# Nanobody mutations against a Lactococcus bacteriocin immunity protein

The target is a bacteriocin immunity protein from an unclassified Lactococcus.

Target sequence: MKTKETFLEELYHLVLSVDVTADERPAFLRAKQALEEGQDLQKVALNLKRELSPIMVEQKFSEEGLAFFKRLSKEYLGLGPKGAVFIL

Starting nanobody, numbered sequentially along the chain: QVKLQESGGGLVQPGESLTLSCAVSVRNSPILRGGWYRQAPGKQREMVASIRISGTTDYLDSVKGRFTVSRDNTKNTVKLQMNSLKPEDTAIYYCNARVLTKDGSEDYWGQGTQVTVSS

Predicted complex (target, then binder):
Amino acid sequence: MKTKETFLEELYHLVLSVDVTADERPAFLRAKQALEEGQDLQKVALNLKRELSPIMVEQKFSEEGLAFFKRLSKEYLGLGPKGAVFIL
Amino acid sequence: QVKLQESGGGLVQPGESLTLSCAVSVRNSPILRGGWYRQAPGKQREMVASIRISGTTDYLDSVKGRFTVSRDNTKNTVKLQMNSLKPEDTAIYYCNARVLTKDGSEDYWGQGTQVTVSS
């Protein structure tokens, strides 16, 4: 299980990564800001998974973003209908 | 493979300073957190200082104000400036780095460098 600190560390990198696409970056930034504002880690993680799911469907992930999404999806199973997205 | 190499240890007198340096052998993997741990004979390893990719630092209470951790992302180095050294600071100092790879974030450790402050 990732801690809030580790999650923020990874998000900090992703927001600044030159390899992350313009399709991905806003979702990472919103998640980073939500954690900085004190929102619940699990809620932020599940919302981020929901926001990233269309990017997976459209195959618009960077390599780093895809790797992150796969880890995020594995760690935060059991999303309700709002967060459910199939994985290729 | 990620490898960490510490340098800068040695023997000093109380009140003197040392700078420890840790070279982190990475090519395209970001260092999410760098830090220093120490272990004195007969004691458990303890965290001394850490610095995250955001710049946030954390210190062992007994070293606050005397030690400063820093990082250089272009050289992939983590440094520990140790001022006002005391005999109680005598220990083996280990570099730690959390590195983000394709398989996720993992912690890596150096071999350690001896710091001895004469009593």

All structures and binding outcomes here are computed predictions, and none comes from an experiment.

## CDR2 and its neighbors, facing target Glu9 to His13

What does I53L/S105L, in the binder's CDR2 and CDR3, do to the starting design?

Prediction: The pair is expected to reduce affinity. Binder Ile53 originally rests against target Glu9, Tyr12 and His13, while binder Ser105 hydrogen-bonds to target Glu10. A leucine side chain cannot make such a bond, but the mutant has no reliable pose, and neither mutation can be singled out. The starting design remains the reference, the best so far and the base for each new design.

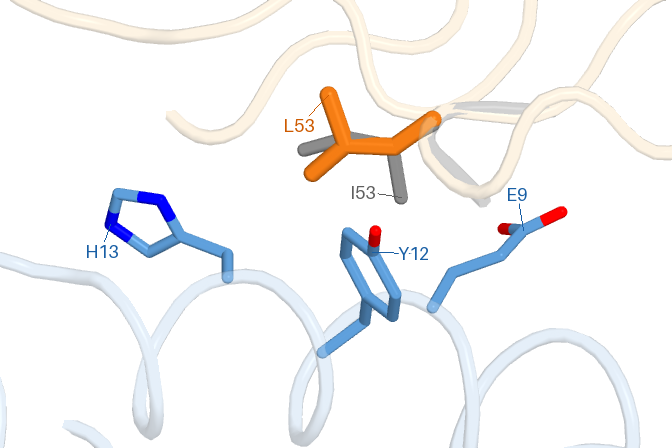
I53L is laid onto the earlier pose, with the old side chain gray, the new one orange, and target Glu9, Tyr12 and His13 blue. The close-ups each come from a single predicted structure, whose polar contacts are dashed; only those that persist from model to model count as bonds in the text.

How does L32I in CDR1 fare?

Prediction: It is expected to hurt binding, so Leu32 stays. The binder's leucine lies against target Glu9, and with isoleucine the nanobody cannot be placed with confidence. Branching nearer the backbone may fit this spot less well.

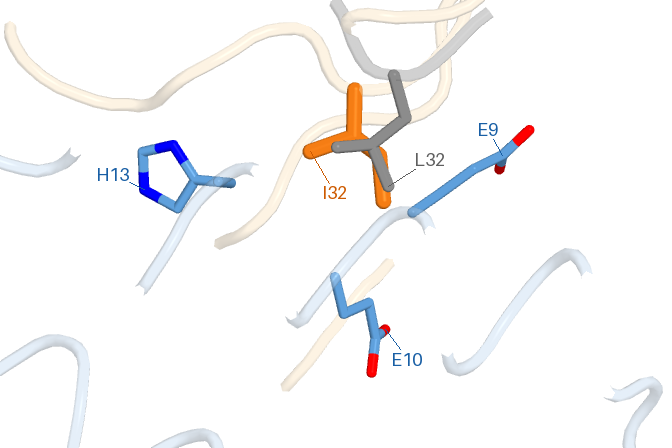
L32I is shown with target Glu9, Glu10 and His13.

What follows from R52Y/I53L, both in CDR2?

Prediction: This design is predicted to destabilize the complex and is set aside. Binder Arg52 contacts target Glu5 and forms a salt bridge with Glu9, which binder Ile53 also touches. The new contacts are uncertain. Losing a positive charge beside these glutamates is a plausible cost, though I53L may contribute.

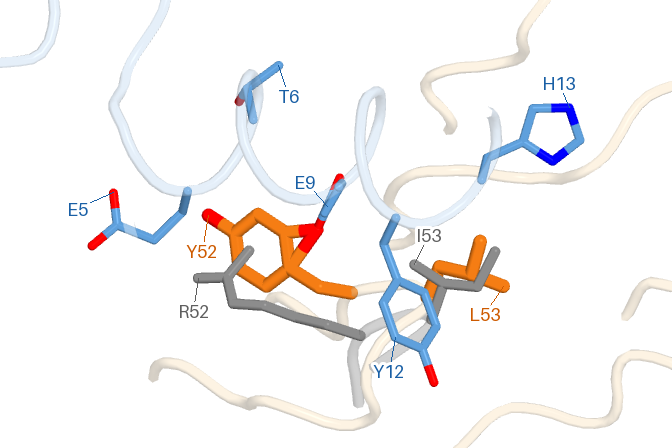
R52Y/I53L appears beside target Glu5, Thr6, Glu9, Tyr12 and His13.

How does I53L/S105D compare with the reference?

Prediction: The combination is expected to reduce affinity and is dropped. No dependable pose emerges, but aspartate could repel target Glu10, the hydrogen-bond partner of binder Ser105. Every design containing I53L has fared worse, yet none tests it alone.

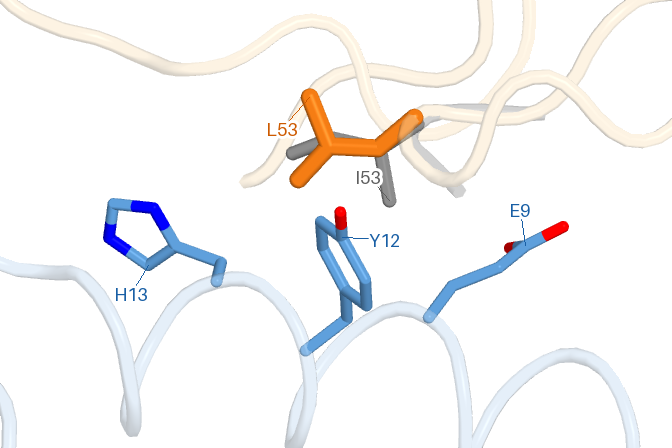
I53L is overlaid on the earlier pose near target Glu9, Tyr12 and His13.

## CDR3 and CDR1 around target Glu10 and His13

What is the effect of L100I in CDR3?

Prediction: Isoleucine is expected to hurt, leaving the reference unchanged. Binder Leu100 sits against target Glu10 and His13, whereas the mutant's placement is unresolved. The two side chains are equal in size, so shape is the likelier cause.

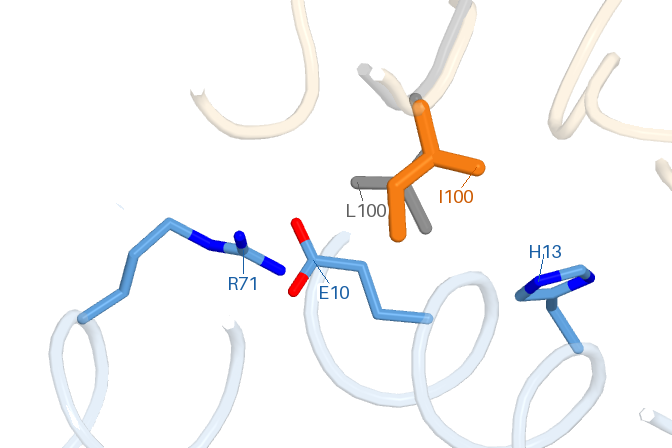
L100I is drawn with target Glu10, His13 and Arg71.

What happens with L32K in CDR1?

Prediction: The mutation is predicted to destabilize the complex and is not kept. Lysine might seem a natural partner for target Glu9, which binder Leu32 touches, but no trustworthy pose supports that pairing. Together with L32I, this suggests that leucine's fit matters more here than complementary charge.

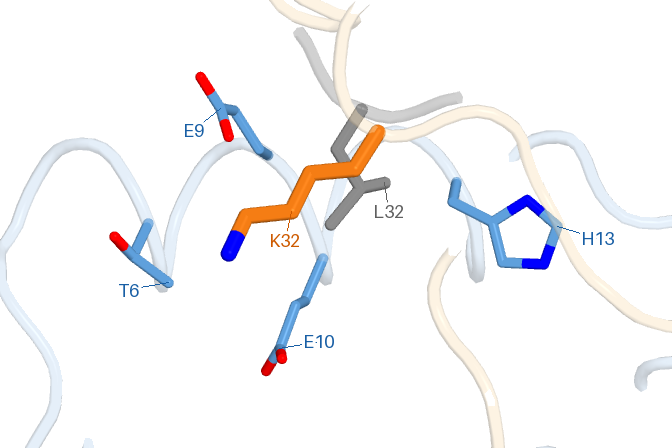
L32K is seen alongside target Thr6, Glu9, Glu10 and His13.

How does the complex respond to L100W in CDR3?

Prediction: Tryptophan is expected to enhance affinity, and this design becomes the reference. Binder Trp100 keeps leucine's contacts with target Glu10 and His13, reaches Leu14, Glu64 and Phe68, and hydrogen-bonds to His13 and Glu64. Elsewhere, binder Leu32 and Ser105 settle against target Glu10, and binder Arg98 against target Thr6. The broad indole ring probably helps by spanning neighboring target helices while offering a hydrogen-bond donor.

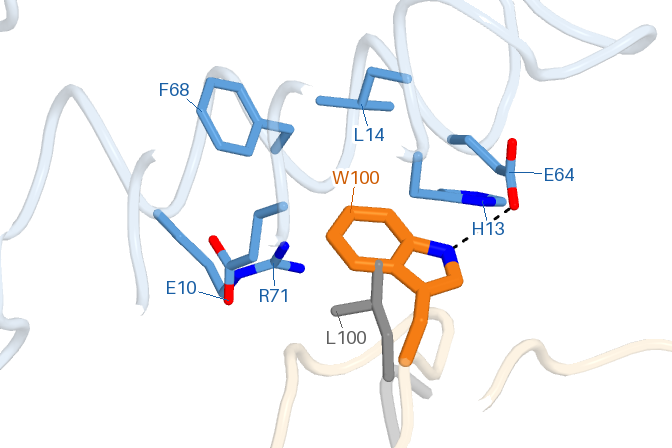
L100W is shown among target Glu10, His13, Leu14, Glu64, Phe68 and Arg71.

With Trp100 in place, what does P30I in CDR1 do?

Prediction: It is expected to reduce affinity, so the reference stands. Binder Pro30 leans on target His13, and the isoleucine design has no convincing pose. The contacts do not explain the loss.

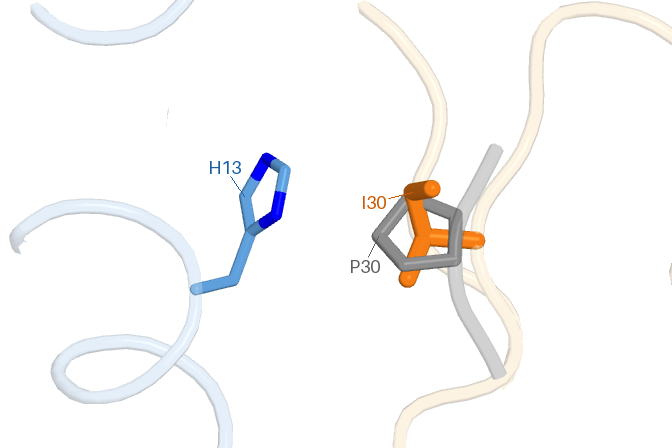
P30I appears next to target His13.

## The CDR3 edge near target Arg71

What comes of D103E in CDR3?

Prediction: Affinity is expected to stay about the same, and the mutation is not adopted. Binder Asp103 only grazes target Arg71, as does the longer glutamate. Keeping the same charge at such a marginal contact seems to change little.

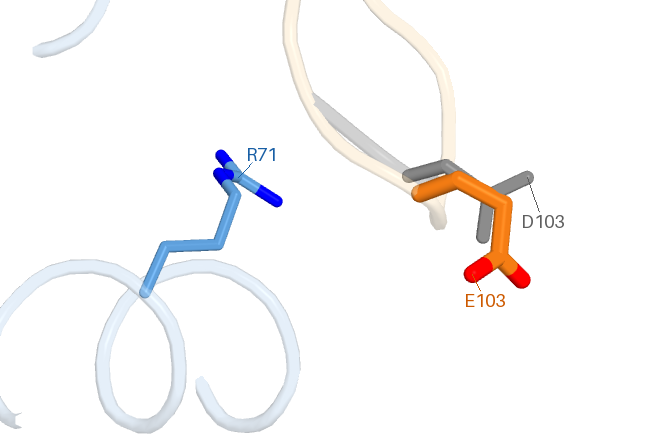
D103E is pictured with target Arg71.

And what of L32Y/D103E, spanning CDR1 and CDR3?

Prediction: This pair is predicted to destabilize the complex greatly and is discarded. In the reference, binder Leu32 nestles against target Glu9, Glu10 and His13, while the mutant cannot be positioned reliably. Because D103E alone is neutral, L32Y is the likely cause, perhaps because its ring is too bulky for the space.

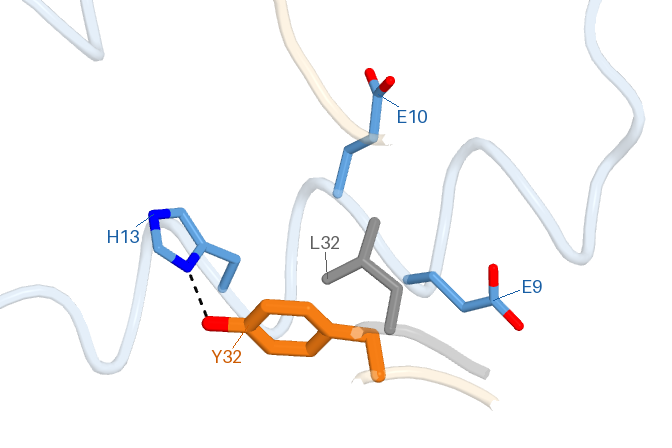
L32Y is displayed with target Glu9, Glu10 and His13.

Where does D103S/G104I in CDR3 leave the design?

Prediction: The mutations are expected to hurt badly, and neither is retained. Binder Asp103 and Gly104 only brush target Arg71, and the new pose is uncertain, so contacts offer little explanation. Glycine may permit a loop shape that isoleucine resists, but the loss of aspartate could also matter.

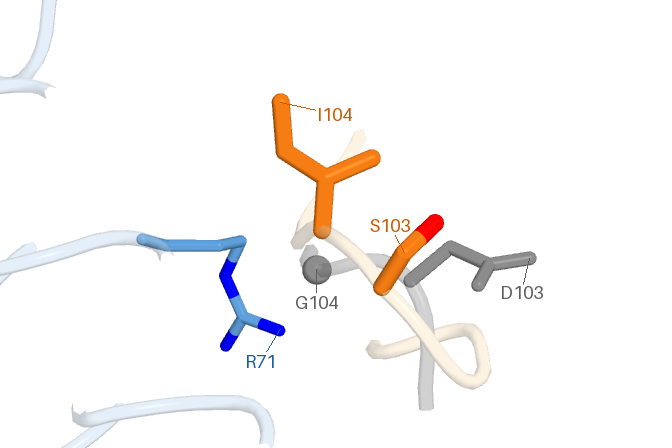
D103S/G104I is superimposed on the earlier pose beside target Arg71.

## CDR1 and CDR2 along target Leu8 to Asp19

What does S29D/P30Y in CDR1 change?

Prediction: It is expected to enhance affinity greatly, and both mutations join Trp100 in the reference. Binder Ser29 has no steady partner, whereas Asp29 hydrogen-bonds to target His13, including through the backbone. Binder Tyr30 preserves proline's contact with His13 and adds a hydrogen bond to target Glu64.

The unmutated binder Arg27 also gains a hydrogen bond to target Ser17 and salt bridges to Asp19 and Glu64, suggesting that the loop as a whole sits better. Some packing is lost: binder Leu32 with target Glu10, binder Arg98 with target Thr6, and binder Trp100 with target Leu14. This design cannot divide the credit between its mutations.

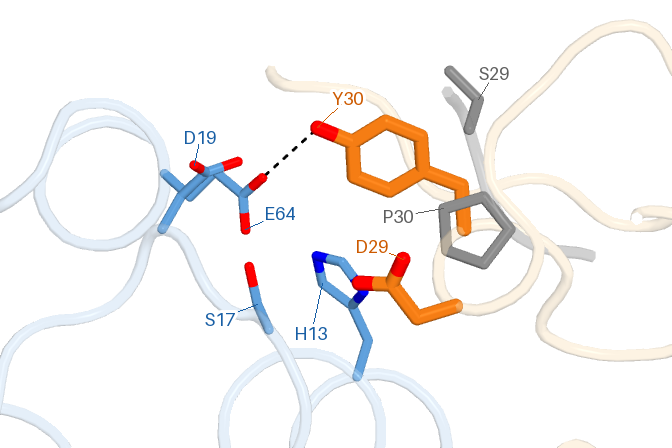
S29D/P30Y is shown with target His13, Ser17, Asp19 and Glu64.

How does S54T in CDR2 affect the complex?

Prediction: Threonine is predicted to stabilize it and is carried into the reference. Binder Ser54 touches target Tyr12, and Thr54 holds that contact while also reaching target Leu8. Its extra methyl group probably suits this small hydrophobic patch.

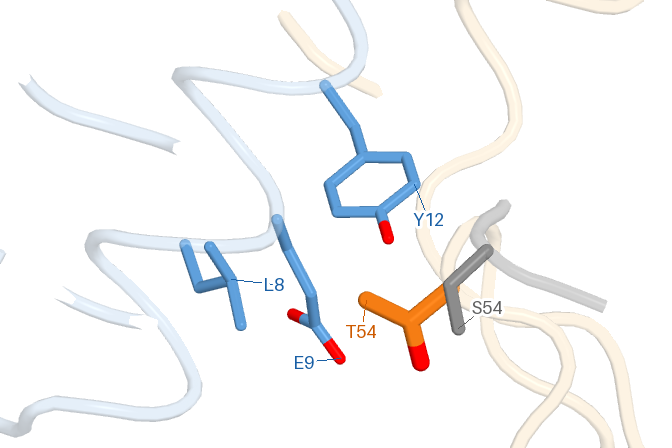
S54T is drawn near target Leu8, Glu9 and Tyr12.

What is the outcome of Y30N in CDR1?

Prediction: Asparagine is expected to reduce affinity sharply, so Tyr30 stays. The binder's tyrosine lies against target His13 and Glu64 and hydrogen-bonds to the latter. Asn30 makes only a hydrogen bond to His13. A short polar side chain apparently cannot replace the ring's surface and reach.

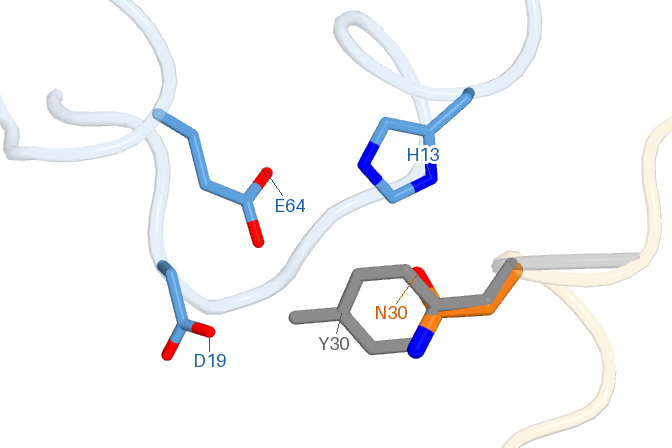
Y30N appears with target His13, Asp19 and Glu64.

How does R27T, also in CDR1, turn out?

Prediction: It is expected to hurt considerably, and Arg27 is retained. The binder's arginine hydrogen-bonds to target Ser17 and forms a salt bridge with Asp19, while threonine finds no lasting contact. Binder Asp29 also loses a hydrogen bond to target His13. Arginine's length and charge seem to tie CDR1 to this target loop, steadying its neighbors too.

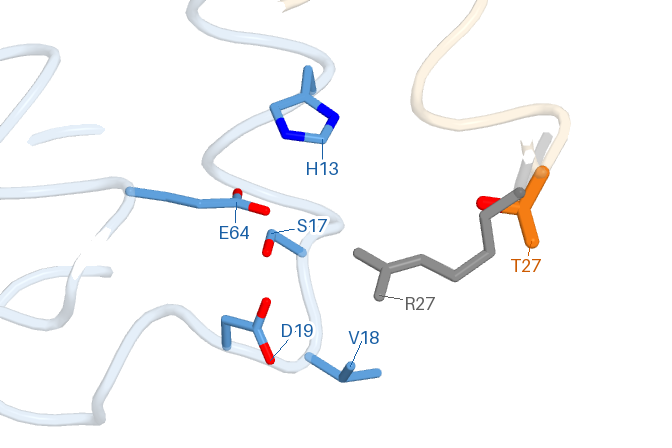
R27T is seen with target His13, Ser17, Val18, Asp19 and Glu64.

## Packing positions across the binder loops

What results from L32Y/W100L, in CDR1 and CDR3?

Prediction: Together they are predicted to destabilize the complex severely, and the reference is unchanged. At this stage binder Leu32 touches target Glu9, while binder Trp100 contacts target Glu10, His13 and Glu64 and hydrogen-bonds to Glu10. The mutant has no credible pose. Both mutations may contribute, since one reverses a favorable change and the other is already suspect.

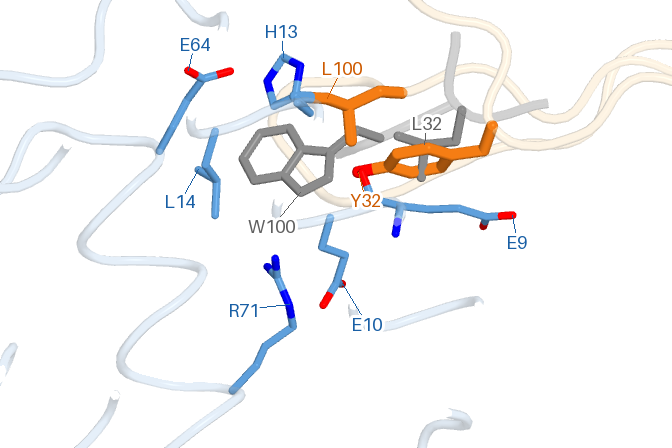
L32Y/W100L is pictured among target Glu9, Glu10, His13, Leu14, Glu64 and Arg71.

How does Y30F/T54A, in CDR1 and CDR2, compare?

Prediction: The pair is expected to reduce affinity substantially and is not adopted. Binder Phe30 still rests against target His13 and Glu64 but lacks the hydroxyl to hydrogen-bond with Glu64. Binder Ala54 keeps target Tyr12 and loses Leu8. Either loss could matter, and their shares cannot be separated.

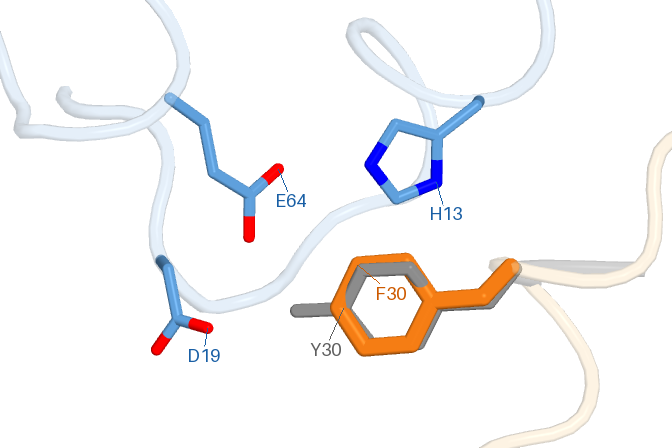
Y30F is shown beside target His13, Asp19 and Glu64.

## The whole interface

The best design overall carries S29D/P30Y/S54T/L100W and is predicted to bind far better than the starting nanobody, with a confidently modelled interface.

Final sequence: QVKLQESGGGLVQPGESLTLSCAVSVRNDYILRGGWYRQAPGKQREMVASIRITGTTDYLDSVKGRFTVSRDNTKNTVKLQMNSLKPEDTAIYYCNARVWTKDGSEDYWGQGTQVTVSS

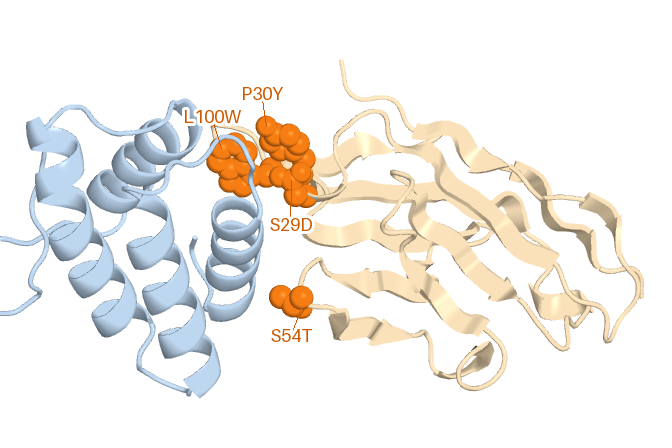
The whole final complex shows the target in pale blue and the binder in pale orange, with side chains that differ from the start as orange spheres.

The predictions favor a binder that surrounds target His13 and Glu64 with aromatic side chains able to hydrogen-bond, namely Tyr30 and Trp100, with binder Asp29 also bonding to His13. Around this center, they favor positive charges facing the target's acidic residues. Binder Arg27 pairs with target Asp19, binder Arg52 with Glu5 and Glu9, binder Arg33 with Glu9, and binder Lys102 with Glu63. Of these charges, only Arg27 is tested alone.

Along target Leu8, Glu9 and Tyr12, the predictions favor modest, closely fitting side chains: binder Leu32, Thr54 and, less certainly, Ile53. They disfavor isoleucine, lysine or tyrosine at binder position 32, smaller non-aromatic residues at 30 or 100, and a short neutral residue at 27. Paired mutations also suggest caution about removing the Tyr30 hydroxyl or replacing the binder's Arg52, Gly104 or Ser105.